The target is PaaJ, a bacterial protein annotated as a subunit of phenylacetate-CoA oxygenase. Its site spans a helix rich in charged residues, a neighbouring group of strands and the loops around them. The binder is an 85-residue miniprotein. All structures and outcomes here are computed rather than measured, so real binding may differ.

Target sequence: MTKEAIYSILEAVTDPEIPVITIAELGILRDVAIDEAQQTITVYITPTYNGCPATDVIAHTVRKTLEDAGYDKVKVVSLIDPAWTTDWITAEGRQKLLEYGIAPPAESTTDASFLSGKSPVVHCPQCGSDQTELVSRFGSTPCKALYKCNTCHEPFDYFKCH

Starting binder sequence: MKAHLTLRNADTGELIAERDADIRNPKRSEFFLANKALMRFHRWLRVDGLMPDNAIISVQPEGKEPDIYRAILHPGQGWHLTKLN

Modelled complex:
Amino acid sequence: MTKEAIYSILEAVTDPEIPVITIAELGILRDVAIDEAQQTITVYITPTYNGCPATDVIAHTVRKTLEDAGYDKVKVVSLIDPAWTTDWITAEGRQKLLEYGIAPPAESTTDASFLSGKSPVVHCPQCGSDQTELVSRFGSTPCKALYKCNTCHEPFDYFKCH
Amino acid sequence: MKAHLTLRNADTGELIAERDADIRNPKRSEFFLANKALMRFHRWLRVDGLMPDNAIISVQPEGKEPDIYRAILHPGQGWHLTKLN
Repeated sequence: MTKEAIYSILEAVTDPEIPVITIAELGILRDVAIDEAQQTITVYITPTYNGCPATDVIAHTVRKTLEDAGYDKVKVVSLIDPAWTTDWITAEGRQKLLEYGIAPPAESTTDASFLSGKSPVVHCPQCGSDQTELVSRFGSTPCKALYKCNTCHEPFDYFKCH
Repeated sequence: MKAHLTLRNADTGELIAERDADIRNPKRSEFFLANKALMRFHRWLRVDGLMPDNAIISVQPEGKEPDIYRAILHPGQGWHLTKLN
């Protein structure tokens, strides 16, 4: 067994709230460790926010996916530190988020607009317009906010920085 | 590519909403498109409390047969879609 083989199998594991995007693409999948002596696989994940109920679902799915592939000693460990950051979302994950109607956050938490205390301009994932307005601070999950585009009139979610 | 989207209450059969949509990336799977349609309805309807937790989603690309899914919201796990056709 190799880490590469395990990562390849785990490409099938998606986020339960965004089932079209993998946990690898969202940066939830952090690491894989193999203990050759024990024949044990440990998979490390980080939830997108503290207390996320999806974490147990993801852990179960990881275990079952590897078991169905023939690996019988699988542990899943949820890491709290370092905390999940939007910087871990892959380029393909960001593209899927846009198509799915979720505006991705800035690539870095040190963005100058963030440091100034002003909210960044949120661009519509449908049309790219900066003519967007907040509808609700609470989107489909606590880490999202609901926006509306005033150019194309499409509602969308924005991933807030954690 | 254009598609016609409908949302029905699965318990009552009532048409709740319908929209035309432009599918921007035709390489995305049918499952991706159904989930996208579901989330668009969710966003449009949730502020008013009109989004059911047991729904039928239909996605019909122009000139093609519709893809029809049952959508069930499971607390803590999100939406689960099952293809009906």

On the target, the helix presents E92, K96, E99 and Y100, the strands present L146 and the stretch from H153 to D157, and the loops supply P19, V20, G101 and F138 through P142. The binder faces this surface mainly with its first helix and the loop before it. Every substitution below is in the binder, and each variant is made from and compared with the incumbent, the best design so far.

Does W44→R reduce the binder's predicted affinity for the target? Yes, sharply. In the starting design, W44 projects from the binder's helix and rests against the target's P155. With arginine there, the binder can no longer be placed reliably. Aromatic rings stack well on proline, and a flexible, charged side chain is probably a poor replacement.

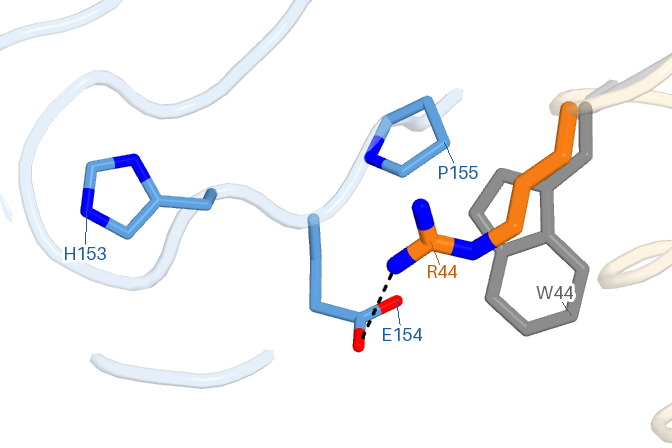
W44→R beside target residues H153, E154 and P155, with the old side chain in gray, the new one in orange and the target's residues in blue. Dashes in these pictures mark polar contacts in a single prediction; the text counts only contacts that most of the models share.

Is A3→V/L81→F likely to hurt the interaction? Yes, badly, and the predicted docking becomes uncertain. A3 lies in the binder's first strand and L81 in its fifth, and neither has a lasting target contact in the incumbent, so the contacts do not explain the loss. The larger side chains may disturb the binder's own fold.

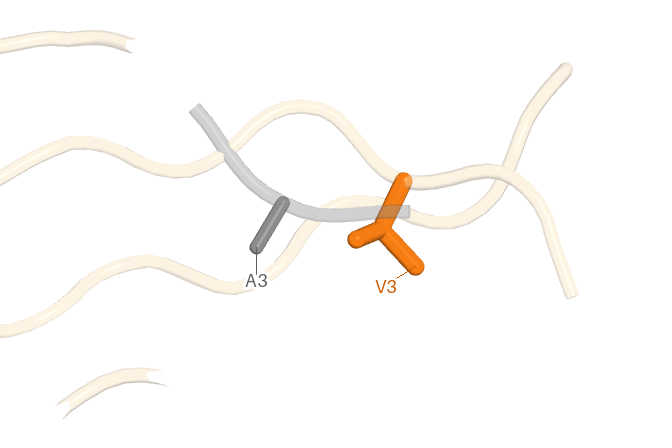
The A3→V substitution, with no target residue near enough to be drawn.

Does W44→R/W79→Y favour binding or disfavour it? The prediction strongly disfavours it, again with no dependable placement. W79, in the fifth strand, makes no regular contact with the target. Losing the tryptophan against the target's P155 was already costly on its own, and tyrosine at 79 brings no rescue.

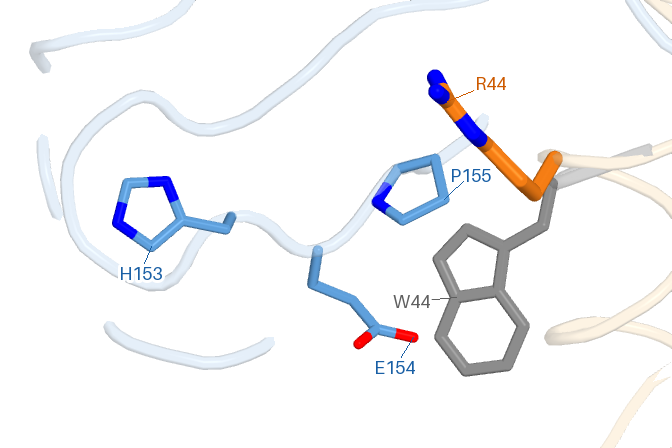
W44→R with target residues H153, E154 and P155, the variant overlaid on the earlier design's pose.

Would N25→L help or hurt the modelled interaction? It hurts a great deal. N25, in the loop before the binder's helix, touches the target's E99 and hydrogen-bonds to it, while the leucine variant finds no clear docking position. Leucine is similar in size but cannot donate that bond, and a greasy group may sit poorly beside a carboxylate.

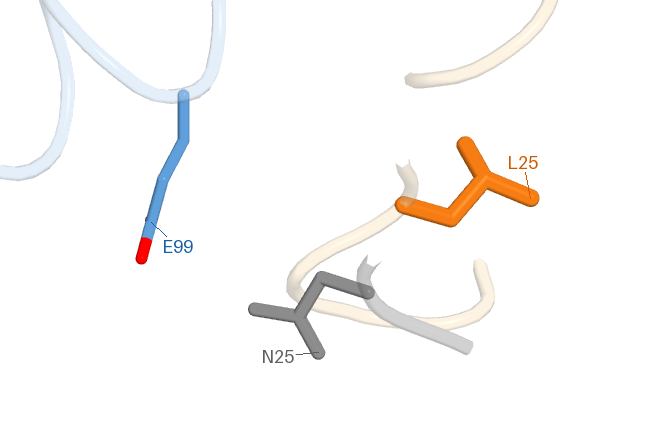
N25→L next to the target's E99.

Does R43→S lower the expected affinity? Yes, steeply. From the binder's helix, R43 hydrogen-bonds to the backbone of target residues Y100 and G101, lies against G101, L146, P155 and F156, and forms a salt bridge with D157. Serine is too short to span these partners, which probably explains why the complex loses its defined arrangement.

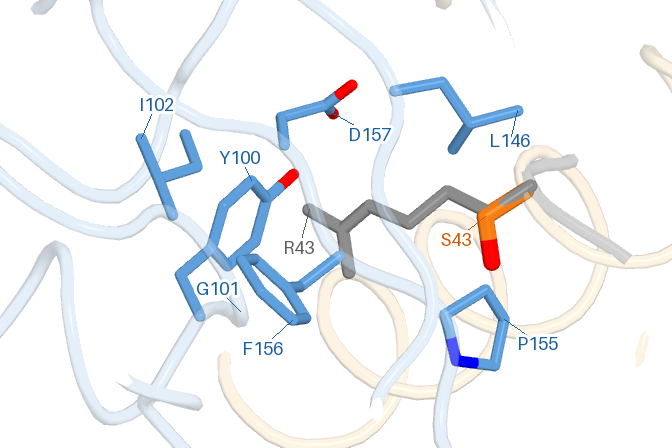
R43→S among target residues Y100, G101, I102, L146, P155, F156 and D157, the variant overlaid on the earlier design's pose.

Should we expect W44→H/V47→A to harm the interaction? Yes, the predicted harm is large, and the binder's position is left in doubt. Histidine offers the target's P155 a smaller, more polar ring. Alanine shortens V47, a helix residue that only grazes the target's V135 and L146. Both remove nonpolar surface, though their effects cannot be separated.

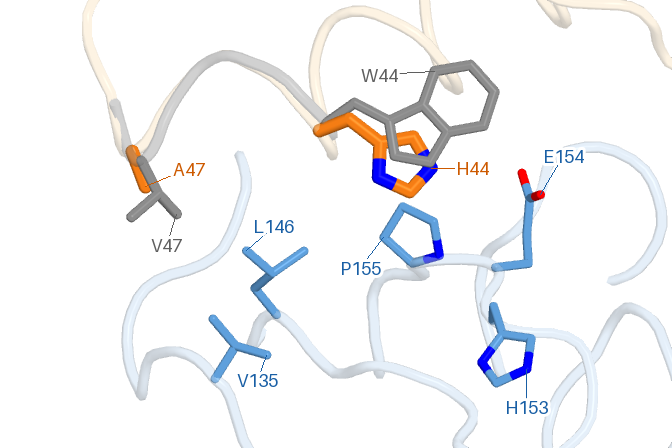
W44→H/V47→A with target residues V135, L146, H153, E154 and P155, the variant overlaid on the earlier design's pose.

Is G76→D favourable or unfavourable for predicted binding? Neither, it seems. This binder loop position has no persistent target contact as either glycine or aspartate, so the new charge presumably has little to act on. The substitution is not kept.

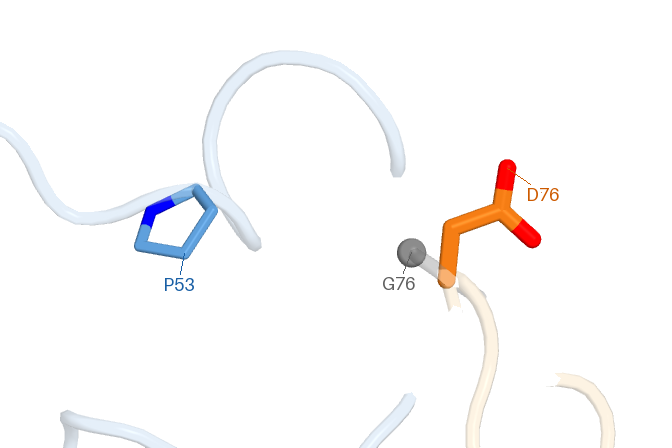
G76→D with the target's P53.

Would N35→H/R43→L strengthen or weaken the modelled interaction? It weakens it. At helix position 35, histidine keeps the target's V20 but trades Y100 for P19. Leucine at 43 still meets the target's P155 and F156, but gives up G101, L146, the backbone hydrogen bonds and the D157 salt bridge. The binder's W44 gains contact and a hydrogen bond with the target's E154, apparently too little to compensate. The lost arginine is a likely cause, although position 35 may contribute.

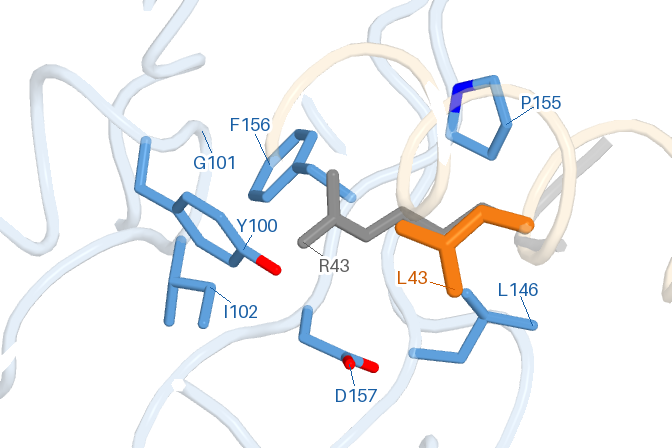
R43→L among target residues Y100, G101, I102, L146, P155, F156 and D157.

Does K36→R/R43→K cost the binder predicted affinity? Yes, a great deal, and no trustworthy docking remains. In the incumbent's helix, K36 leans on the target's E99 and hydrogen-bonds to its backbone. Both substitutions preserve charge, but lysine at 43 lacks the flat guanidinium group that lets arginine engage several acceptors at once. Geometry seems to matter beyond charge, though either change could be responsible.

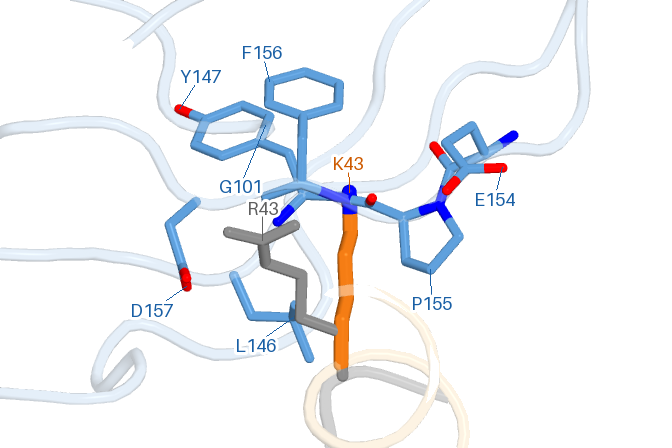
R43→K with target residues G101, L146, Y147, E154, P155, F156 and D157, the variant overlaid on the earlier design's pose.

Is R46→V/H80→R likely to hurt the interaction? No, it is predicted to help, and this variant becomes the incumbent. R46, on the helix, had touched the target's G139 and L146 and hydrogen-bonded to the G139 backbone, whereas valine just brushes L146. Position 80, in the fifth strand, has no consistent contact before or after. The contacts do not account for the gain, and neither substitution can claim it alone.

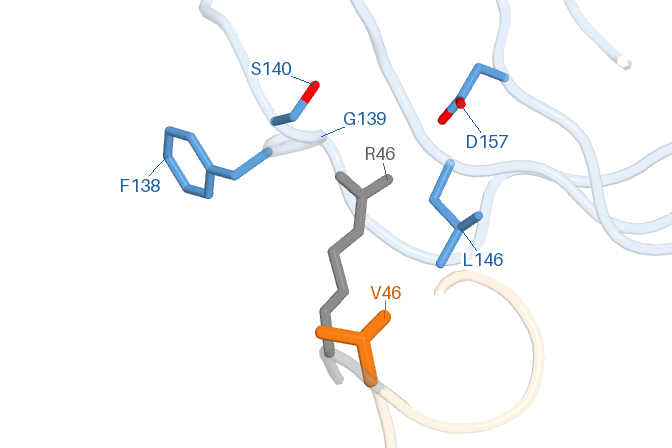
R46→V near target residues F138, G139, S140, L146 and D157.

Does H42→F favour binding or disfavour it? The prediction favours it. H42, on the helix, had no stable target contact, while phenylalanine lies against the target's G139 and S140. Such small residues leave the loop backbone exposed, which plausibly suits a flat, nonpolar ring. Elsewhere, the binder's F32 gains the target's Y100 and its V47 gains P155, suggesting a snugger fit along the helix. F42 joins V46 and R80 in the new incumbent.

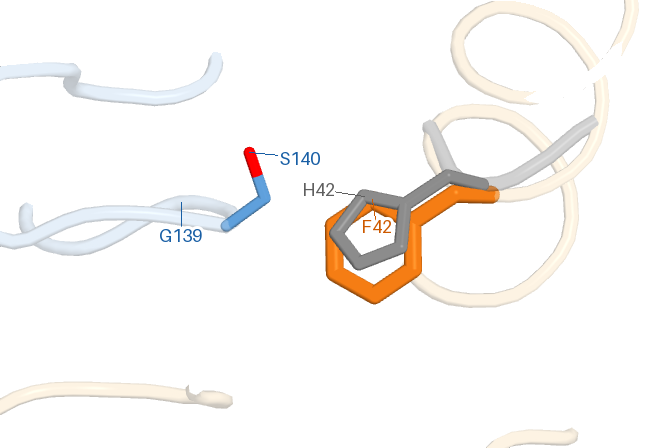
H42→F against the target's G139 and S140.

Would R80→M help or hurt the predicted interaction? Neither, really. In the current incumbent, R80 reaches the target's P142, and methionine lets that contact go. It appears to be worth little, and the incumbent keeps its arginine.

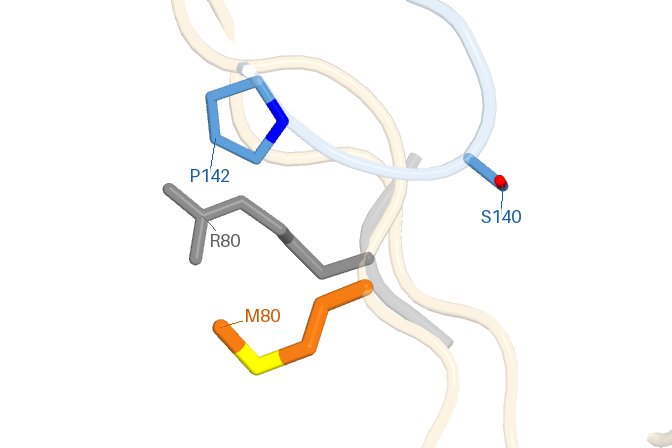
R80→M near the target's S140 and P142.

Does R28→S reduce the computed affinity? Yes, it does. From the loop before the binder's helix, R28 forms salt bridges with the target's E92 and E99 and lies along K96, despite their like charges. Serine only skims E99. The binder's F32 also loses the target's K96, and its K36 no longer rests on E99. The attraction to the glutamates appears to outweigh any repulsion and to hold this end of the interface together.

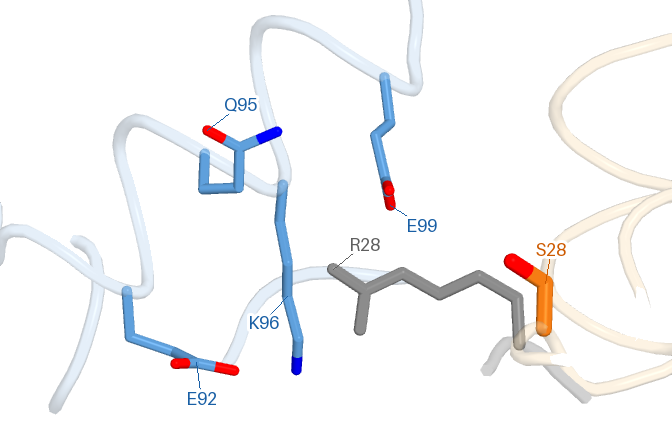
R28→S facing target residues E92, Q95, K96 and E99.

Is W44→K/V47→F expected to damage the interaction? Yes, the prediction is worse, though the binder stays docked. W44 now covers the target's H153 and P155, while lysine keeps only a faint touch on P155. Phenylalanine at 47 retains P155 and adds the target's V135 and K148, but the binder's F32 loses Y100. The added bulk seems not to make up for the tryptophan, and may itself shift the helix.

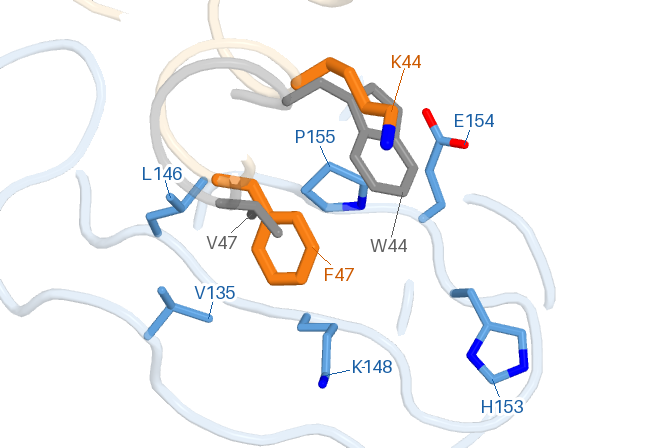
W44→K/V47→F with target residues V135, L146, K148, H153, E154 and P155.

Does M39→L/Q77→L work for or against binding? Strongly against, in the prediction. Leucine at helix position 39 meets the target's Y100, as methionine did. Position 77, in the fifth strand, goes from grazing the target's F138 and G139 to grazing F138 and P142, and the binder's R40 stops resting against the target's E154. These modest shifts do not explain so large a drop, and either substitution could be behind it.

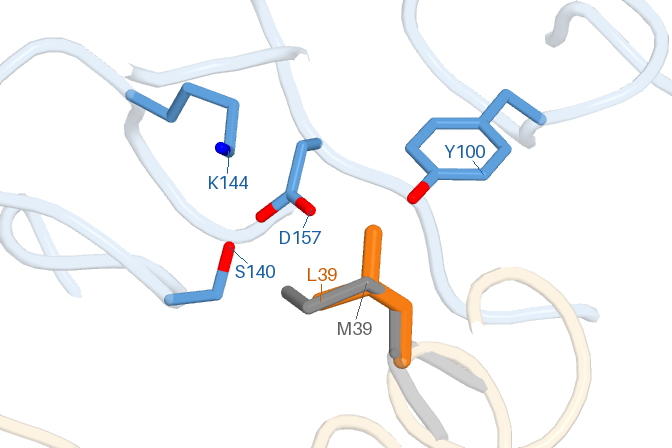
M39→L with target residues Y100, S140, K144 and D157.

Would R28→S/L81→I help or hurt the modelled interaction? It hurts. Serine gives up the salt bridges to the target's E92 and E99 and here holds no regular contact. L81 touches the target's S140 in this incumbent, and isoleucine does the same. Since R28→S was a setback on its own, it is the likely cause.

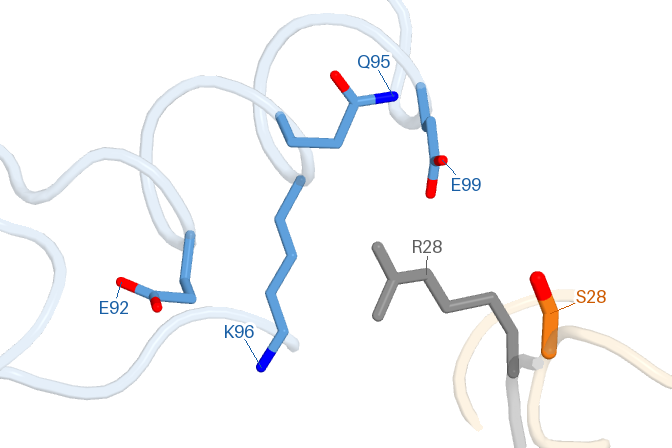
R28→S with target residues E92, Q95, K96 and E99.

The best design overall carries H42→F/R46→V/H80→R. It is predicted to be far better than the starting binder, with a confidently modelled interface.

Final binder sequence: MKAHLTLRNADTGELIAERDADIRNPKRSEFFLANKALMRFFRWLVVDGLMPDNAIISVQPEGKEPDIYRAILHPGQGWRLTKLN

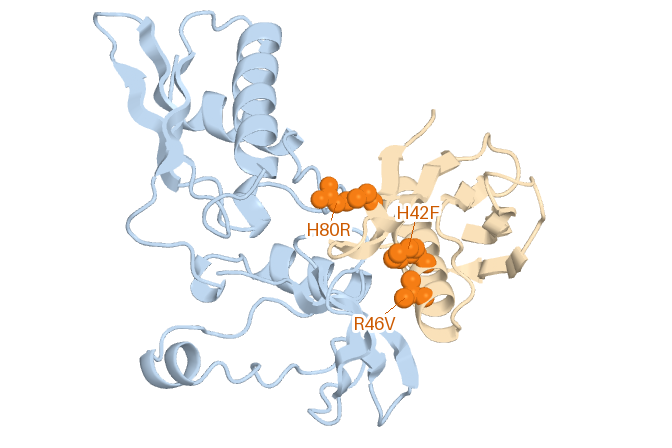
The final complex, with the target in pale blue, the binder in pale orange and the side chains that differ from the start as orange spheres.

For this target, the predictions favour a helix that bridges the region around Y100 and the strand around P155. On the binder, they favour arginine at 43, reaching the target's D157 and the backbone of Y100 and G101, and tryptophan at 44, covering H153 and P155. A phenylalanine at 42 suits the target's G139 and S140. The target's glutamates call for arginine at binder position 28 and, at least in the starting design, a hydrogen-bonding residue such as asparagine at 25.

Around these, the favoured design keeps F31, F32, N35 and M39 over the patch formed by the target's V20 and Y100, with K36 at the target's E99 and R40 at its E154, though none was tested alone. A small valine serves at 46, and positions 76 and 80 tolerate the changes tried. The predictions argue against shortening the arginines at 28 and 43, putting a charged or smaller residue at 44, or assuming that a conservative swap, or one away from the interface, comes free.